# Substitutions in a minibinder against a DjlA N-terminal domain protein

The target was the co-chaperone DjlA N-terminal domain-containing protein from a Marinimicrobia bacterium.

Target sequence: MNNKTDSNQTQLAAACILLSVADADEILEDQELITIGEILQEFFSIDESSVKSLMQHAQEEWKNSTGLFQFGTQLNQYFSHDDKLDFISCVFEVAYADGKLHYLEHHAVKKIANILHLEKNELISAKAEIENYLD

Starting minibinder, 80 residues: SRELERLKRKIEKATANFIEGVKRARAARTVEGAGEGFDLMRRSIDQVERAADQMPPADEKPYKGLAGKMKRALRELEAQ

Backbone model:
Amino acid sequence: MNNKTDSNQTQLAAACILLSVADADEILEDQELITIGEILQEFFSIDESSVKSLMQHAQEEWKNSTGLFQFGTQLNQYFSHDDKLDFISCVFEVAYADGKLHYLEHHAVKKIANILHLEKNELISAKAEIENYLD
Amino acid sequence: SRELERLKRKIEKATANFIEGVKRARAARTVEGAGEGFDLMRRSIDQVERAADQMPPADEKPYKGLAGKMKRALRELEAQ
């Protein structure tokens, strides 16, 4: 259990981080779960059955989690900087689920960007890009 | 390579057309006008996907994500 186990743990960490943003106001809707699943399929190039299993495990793991640090550590080990830039755009997409970026979700995005060691200008650029499509 | 840069430019143009489609759909006062915006958005997504499919797998990943975001934006706008 080496590269596949590491890949599964990385996918789980990414899924948990996306769930944390969707759950920032403690209201996690089915549409947000669908969106997160689609994002994960695209980001990791995994099929529908794999993403369904991943989402099930991620919801359980997030429910039992006490914070984001462990998930960020996993991503920092395996994501390239470009992966992190692509991922923070996904984080913003989830945060904009209702067309607005609310305070709790914006705070969660900033925390995630800090954990991933992203620069402020990179975060500003990612936010501006997603706003072209959603706002 | 020259081919990859050509494909990237096609995606940039498709993205600009997608954004124009969003603006038209939001500004429309009739169902027919909104539909024209949605159609432009759909054609733009198709152009992104076709260009990305012609890329090496290592280069296409961010553009698959982009097309996904565009599809979700269209889905949400159509539901309004």

The site was largely acidic. The target's helices presented Glu38, Glu42, Asp83, Asp86, Glu93 and Glu129, along with the aromatic rings of Phe43 and Tyr133, while Ala97, Leu134 and Asp135 lay in loops. Helix 1 of the starting binder met the target's C-terminal end around Tyr133, and helix 3 faced the acidic surface with lysines and arginines.

All structures and outcomes here were computed rather than measured, and real binding may differ. Each round altered the template, meaning the best design up to that point.

## Round 1: R72A

When R72A was introduced into the template, predicted binding declined sharply. Arg72, on binder helix 3, had formed salt bridges with the target's Glu38, Glu42 and Glu93 and rested against Thr35. Alanine has neither the charge nor the reach to serve that cluster, which probably explains why the variant could not be placed reliably.

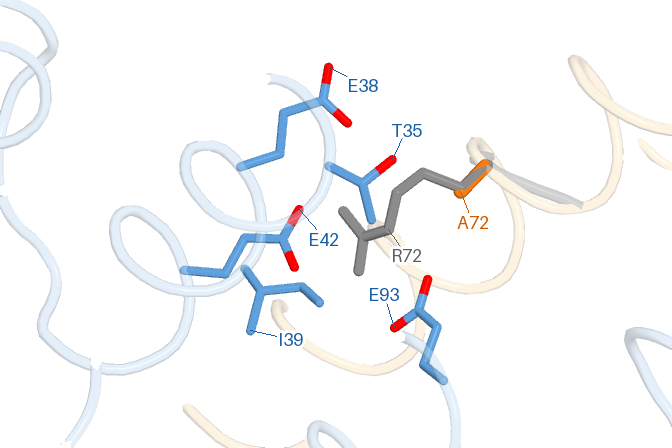
R72A laid onto the earlier pose, with the old side chain gray, the new one orange, and target residues including Glu38, Glu42 and Glu93 blue. The close-ups each come from a single predicted structure, whose polar contacts are dashed; the discussion ignores those that don't recur across predictions.

## Round 2: R26Y and E76S

Set against the template, R26Y with E76S underperformed in predicted binding. Arg26 on binder helix 1 had hydrogen-bonded to the backbone of target Leu134 and Asp135, whereas Glu76 on helix 3 only grazed target Ala97. The variant's placement was uncertain. Losing the arginine's hydrogen bonds is a plausible cause, but neither substitution was tested alone.

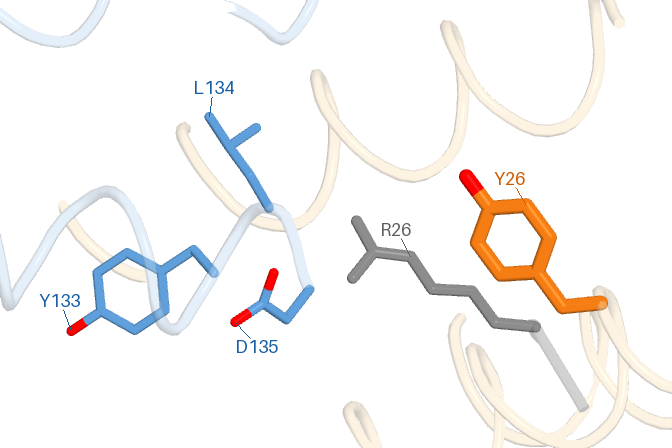
R26Y beside target Tyr133, Leu134 and Asp135.

## Round 3: F18Y and K64L

All told, the F18Y and K64L variant was predicted to bind more weakly. Phe18 on binder helix 1 had leaned on target Tyr133, and Lys64 on helix 3 had brushed target Glu42. No dependable complex emerged, so the cost could have come from the added hydroxyl, the lost positive charge or both.

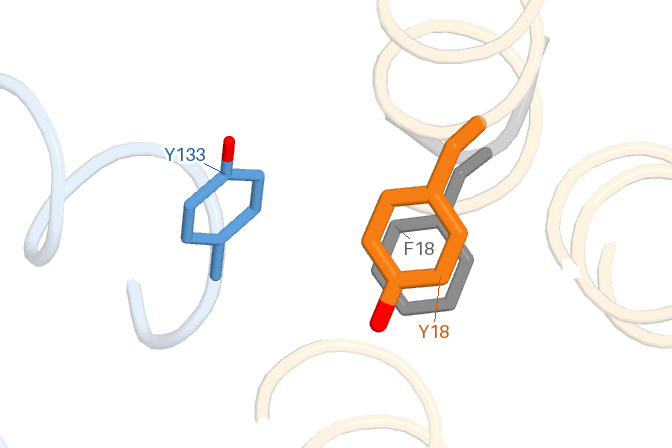
F18Y beside target Tyr133.

## Round 4: A73W

The A73W variant was computed to be a far weaker binder than the template. Ala73 on binder helix 3 had sat against target Tyr133, and with tryptophan there the binder found no convincing position. A gap suited to a methyl group probably could not hold an indole ring.

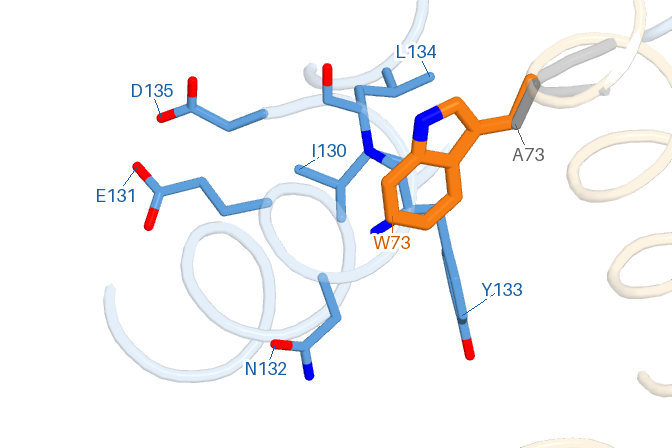
A73W laid onto the earlier pose, near target residues Ile130 through Asp135.

## Round 5: T15Y and K69R

In the prediction, the T15Y and K69R variant looked like a far better binder than the template. On binder helix 1, Tyr15 kept threonine's contact with target Tyr133 and added a hydrogen bond to Asn132. On helix 3, Lys69 had touched target Ser89 and Ile130 and paired with Glu93; Arg69 still lay against Glu93 but formed its salt bridge with Glu129.

Nearby, binder Leu66 shifted from target Tyr133 to Glu129, and binder Arg26 traded a backbone hydrogen bond at Asp135 for one at Tyr133. The longer side chains may have fitted the target's last helix better, though their shares could not be separated. Both were carried forward.

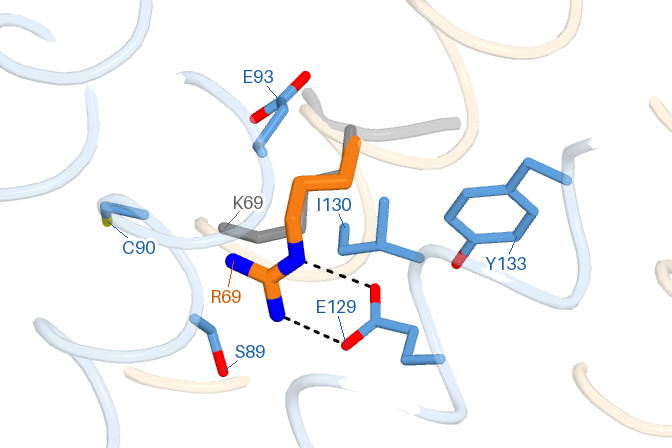
K69R among target residues including Ser89, Glu93, Glu129 and Ile130.

## Round 6: K64I and G68S

When K64I and G68S entered the new template, expected binding fell steeply. In this template, binder Lys64 had hydrogen-bonded to target Ser45, and Gly68, a turn along helix 3, had lightly met target Glu42. Isoleucine cannot make that side-chain bond and serine may have crowded the approach, but no reliable complex was available to support either idea.

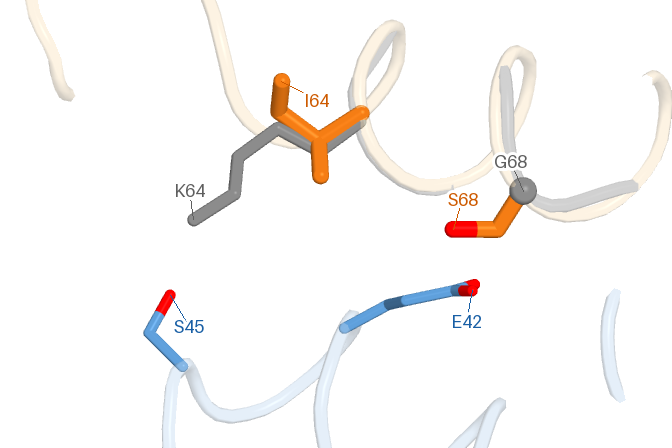
K64I and G68S laid onto the earlier pose, near target Glu42 and Ser45.

## Round 7: G65R

Compared with the template, G65R fell far short in modelled binding. Gly65 on binder helix 3 had scarcely reached target Glu42. Arginine contacted Glu42 and Phe43 and formed a salt bridge with Asp86, but binder Lys61 lost its bridge to target Asp83, and binder Leu66 and Arg69 no longer packed against Glu129. Making room for the arginine apparently cost more than its new contacts returned.

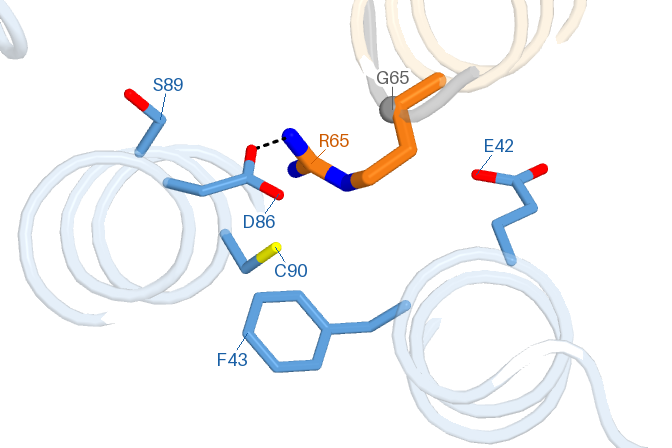
G65R with target residues including Glu42, Phe43 and Asp86.

## Round 8: E76K

Overall, the E76K variant was predicted to bind more strongly. Glu76 on binder helix 3 had held no lasting contact, whereas lysine donated a hydrogen bond to the backbone of target Ala97. Reversing the charge probably also suited the acidic surroundings. Lys76 joined the template.

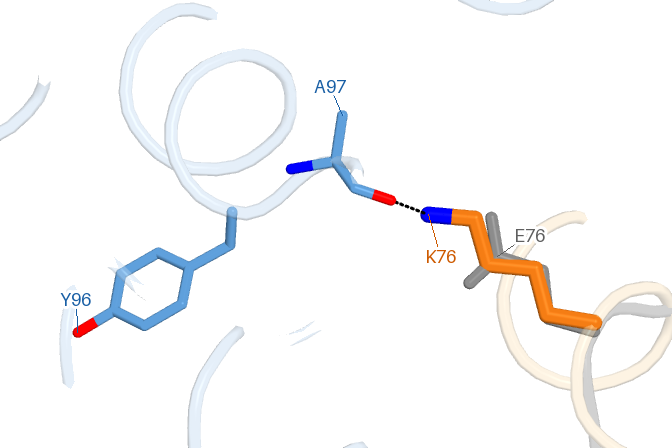
E76K beside target Tyr96 and Ala97.

## Round 9: P62H and M70Q

The P62H and M70Q variant was modelled as a stronger binder than the template. Binder Pro62 had only skimmed target Asp86; histidine settled against it and supplied a hydrogen bond that proline cannot donate. Further along helix 3, Gln70 packed against target Tyr133, which methionine had hardly reached, and binder Arg69 gained contact with target Ser89. Either substitution could have driven the gain, and both were kept.

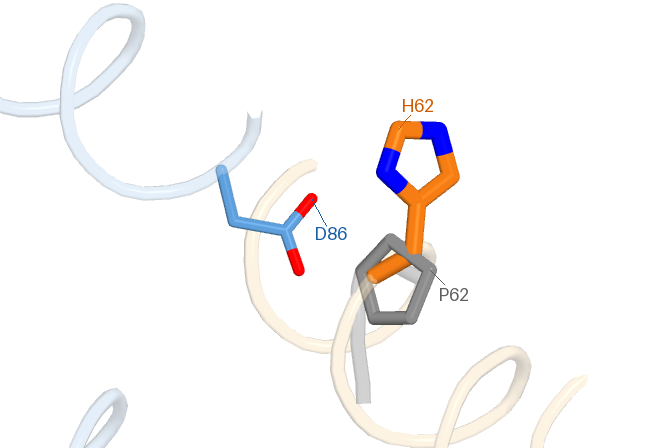
P62H beside target Asp86.

## Round 10: K61R and A73E

The K61R and A73E variant looked like a worse binder than the template in the prediction. On binder helix 3, Arg61 preserved lysine's contact with target Phe43 and salt bridge to Asp83, and added a bridge to Asp86. Glu73 touched target Tyr133 as alanine had, while binder Arg69 lost target Ser89. A larger, acidic residue at position 73 may have outweighed the added bridge, although the pairing left that unproven.

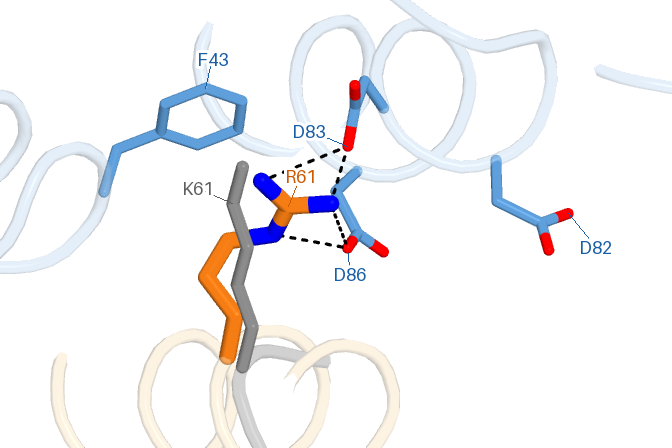
K61R with target Phe43, Asp82, Asp83 and Asp86.

## Round 11: L66H

With L66H in the template, computed binding declined. Leu66 on binder helix 3 had rested on target Glu129. Histidine kept that contact and hydrogen-bonded to Tyr133, but binder Tyr15 lost its hold on target Asn132 and Tyr133, and binder Ile19 also parted from Tyr133. The local gain seemed to come at the expense of helix 1.

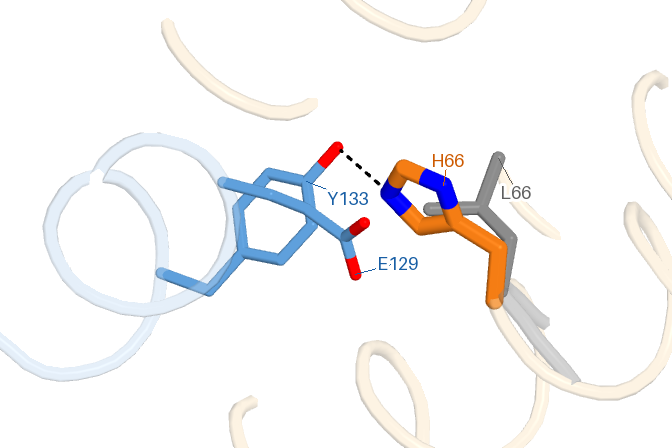
L66H beside target Glu129 and Tyr133.

## Round 12: R72K

Against the template, R72K underperformed by a wide margin in predicted binding. Binder Arg72 had bridged target Glu38, Glu42 and Glu93, and the lysine variant could not be positioned with confidence. Charge alone therefore appeared insufficient. Arginine's broad guanidinium group can engage several carboxylates in a way that lysine's compact amine probably could not reproduce.

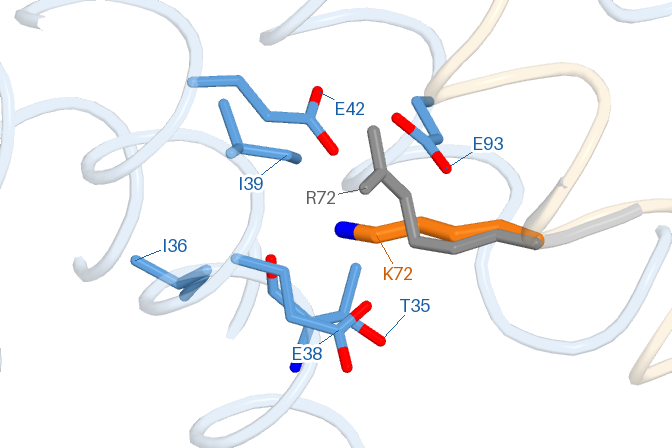
R72K laid onto the earlier pose, among target residues including Glu38, Glu42 and Glu93.

## Round 13: K61I and G68R

Taken together, K61I and G68R were expected to weaken binding. Binder Ile61 gave up lysine's contacts with target Phe43 and Asp83. Binder Arg68 pressed on target Glu42, which glycine had only grazed, and bridged to Asp86.

Elsewhere, binder Arg72 gained packing on target Ile39 and Glu42, Arg69 gained a bridge to Asp86 but lost packing on Glu93 and Glu129, and binder His62 lost its hydrogen bond to Asp86. The new contacts apparently did not repay the losses.

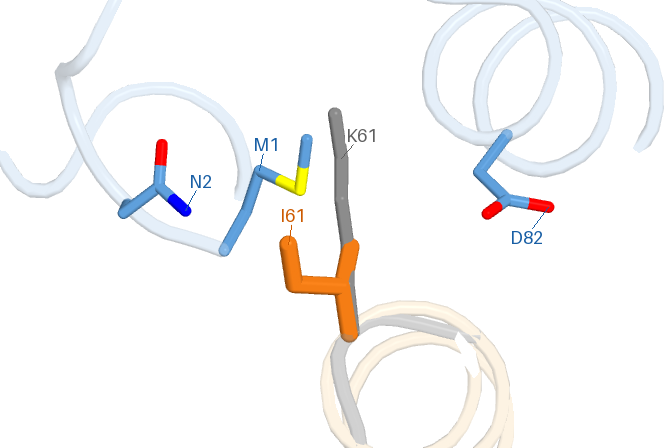
K61I with the old binder laid onto the new pose, near target Met1, Asn2 and Asp82.

## Round 14: Y15F and K61E

The Y15F and K61E variant was predicted to be a weaker binder than the template. Binder Phe15 lay against target Glu129, Asn132 and Tyr133 but lacked tyrosine's hydrogen bond to Asn132. Binder Glu61 lost lysine's contacts with target Phe43 and Asp83, and may have been repelled by the aspartate. Each substitution removed a polar interaction, so neither could be singled out.

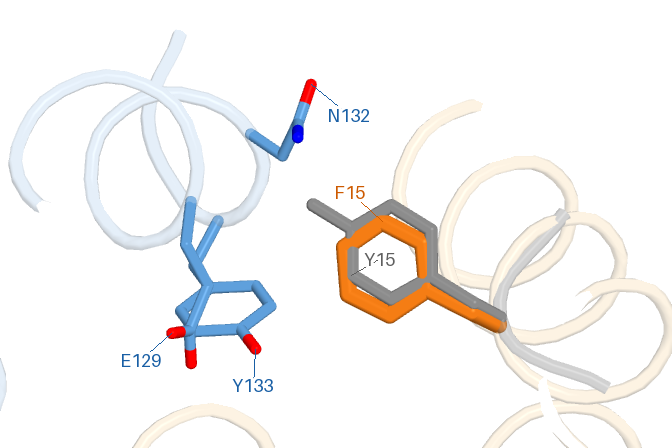
Y15F beside target Glu129, Asn132 and Tyr133.

## Round 15: G37A

As modelled, the G37A variant looked like neither a better nor a worse binder than the template. Position 37 lay on binder helix 2, where neither glycine nor alanine made a persistent target contact. The substitution was not kept.

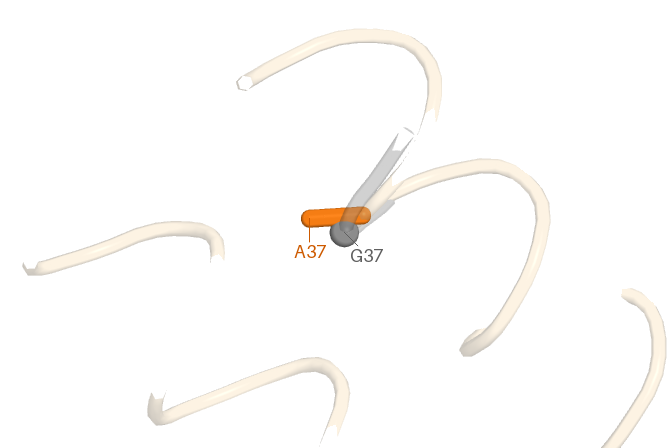
G37A, with no target residue close enough to be drawn.

## Round 16: Y15T and Q70M

When Y15T and Q70M restored the starting residues at those positions, predicted binding declined. Binder Thr15 lost the hydrogen bond to target Asn132 and hardly reached Tyr133, while Met70 contacted Tyr133 as glutamine had. The contacts pointed toward position 15, although its effect was not isolated.

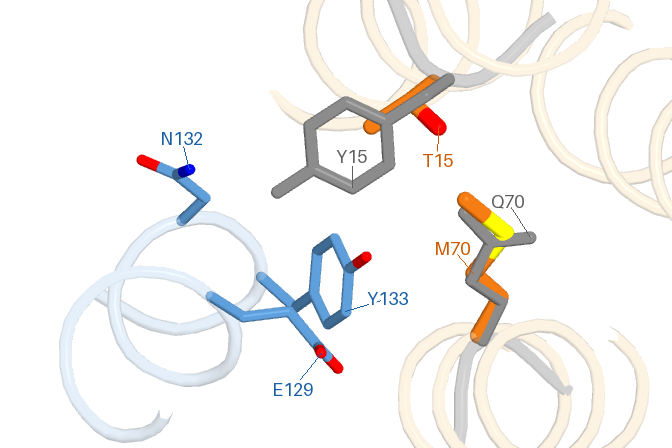
Y15T and Q70M with target Glu129, Asn132 and Tyr133.

## Round 17: G68E

In computed binding, G68E trailed the template by a long way. Where binder Gly68 had just brushed target Glu42, glutamate lay directly against it. Binder Lys61 gained a hydrogen bond to the backbone of target Phe43, but Arg72 lost its salt bridge to Glu42. Placing one acid against another probably disturbed the charge network around that arginine.

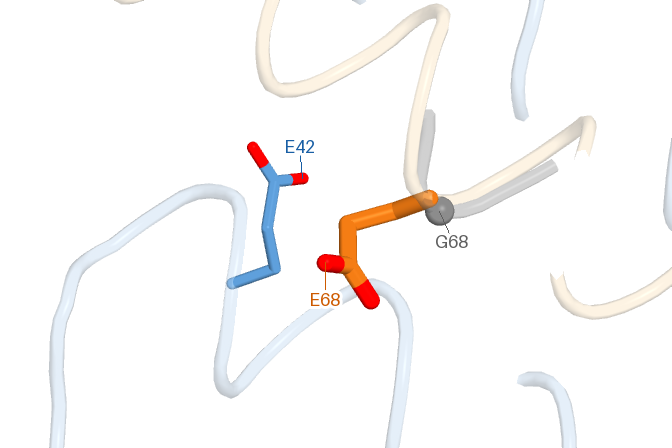
G68E beside target Glu42.

## Round 18: K64G and R72E

All told, the K64G and R72E variant was expected to bind far more weakly, and it yielded no trustworthy complex. Binder Lys64 had made only glancing contact with target Glu42, whereas Arg72 had paired with Glu38, Glu42 and Glu93. Repulsion from that cluster would fit the earlier results at position 72, though glycine may also have loosened helix 3.

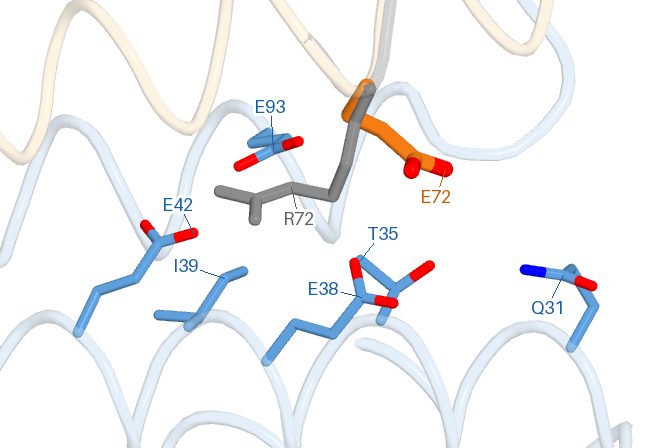
R72E laid onto the earlier pose, among target residues including Glu38, Glu42 and Glu93.

## Round 19: H62N and R69N

The H62N and R69N variant was predicted to be a far weaker binder than the template. Binder His62 had hydrogen-bonded to target Asp86, and Arg69 had stretched across target Ser89 and Glu93 to pair with Glu129. The variant's position remained unresolved. Short, neutral asparagines plausibly failed to replace one or both interactions.

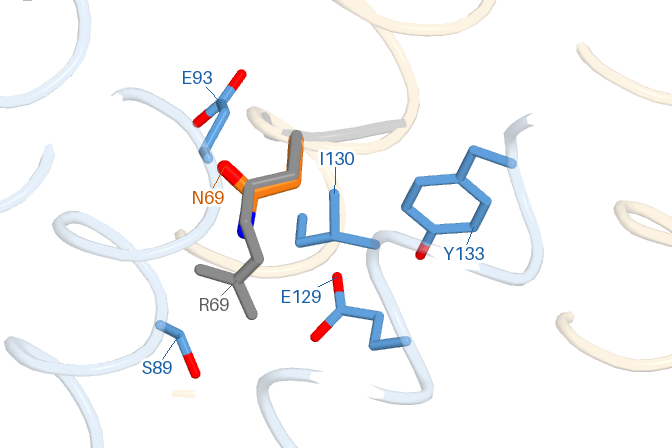
R69N laid onto the earlier pose, near target residues including Ser89, Glu93 and Glu129.

## The resulting design: T15Y, P62H, K69R, M70Q and E76K

The best design was the template established in round 9. It was predicted to bind far better than the start, and its interface was modelled with confidence.

Final sequence: SRELERLKRKIEKAYANFIEGVKRARAARTVEGAGEGFDLMRRSIDQVERAADQMPPADEKHYKGLAGRQKRALRKLEAQ

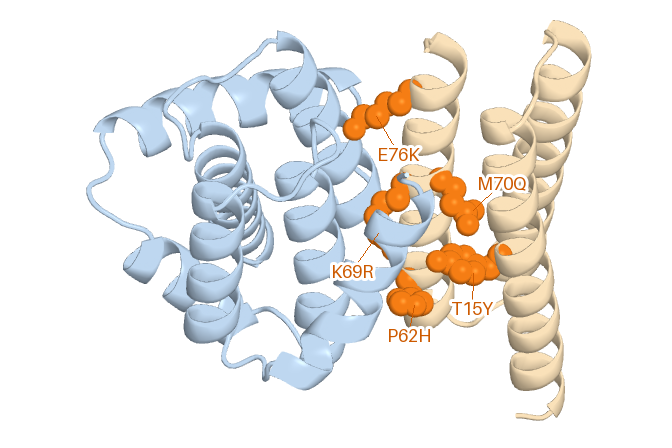
The whole final complex, with the target pale blue, the binder pale orange and the side chains that differ from the start as orange spheres.

## What the predictions favored

The predictions favored a basic helix 3 facing the target's acids. Binder Arg72, reaching target Glu38, Glu42 and Glu93, had the clearest support, since even lysine could not replace it. Lys76, bonded to the backbone of target Ala97, helped on its own. Binder Lys61, His62 and Arg69 supplied charge or hydrogen bonds to target Asp83, Asp86 and Glu129, respectively, though their evidence came from paired substitutions. Binder Arg75 bridged to target Glu38 but was never varied.

Around target Tyr133, the preferred binder surface combined aromatic Tyr15 and Phe18, aliphatic Ile19, polar Gln70 and small Ala73. Tyr15 also hydrogen-bonded to target Asn132, binder Arg26 held the nearby backbone, and Leu66 rested on target Glu129.

On the binder, the predictions argued against replacing Arg72, putting bulk at positions 65 or 73, placing an acid at 68 or exchanging Leu66 for histidine. Every variant that replaced Lys61, Lys64 or Gly68 also fared worse, mostly alongside a second substitution. New contacts were generally favored where they left the surrounding network engaged, and an added salt bridge or hydrogen bond was not enough by itself to signal better predicted binding.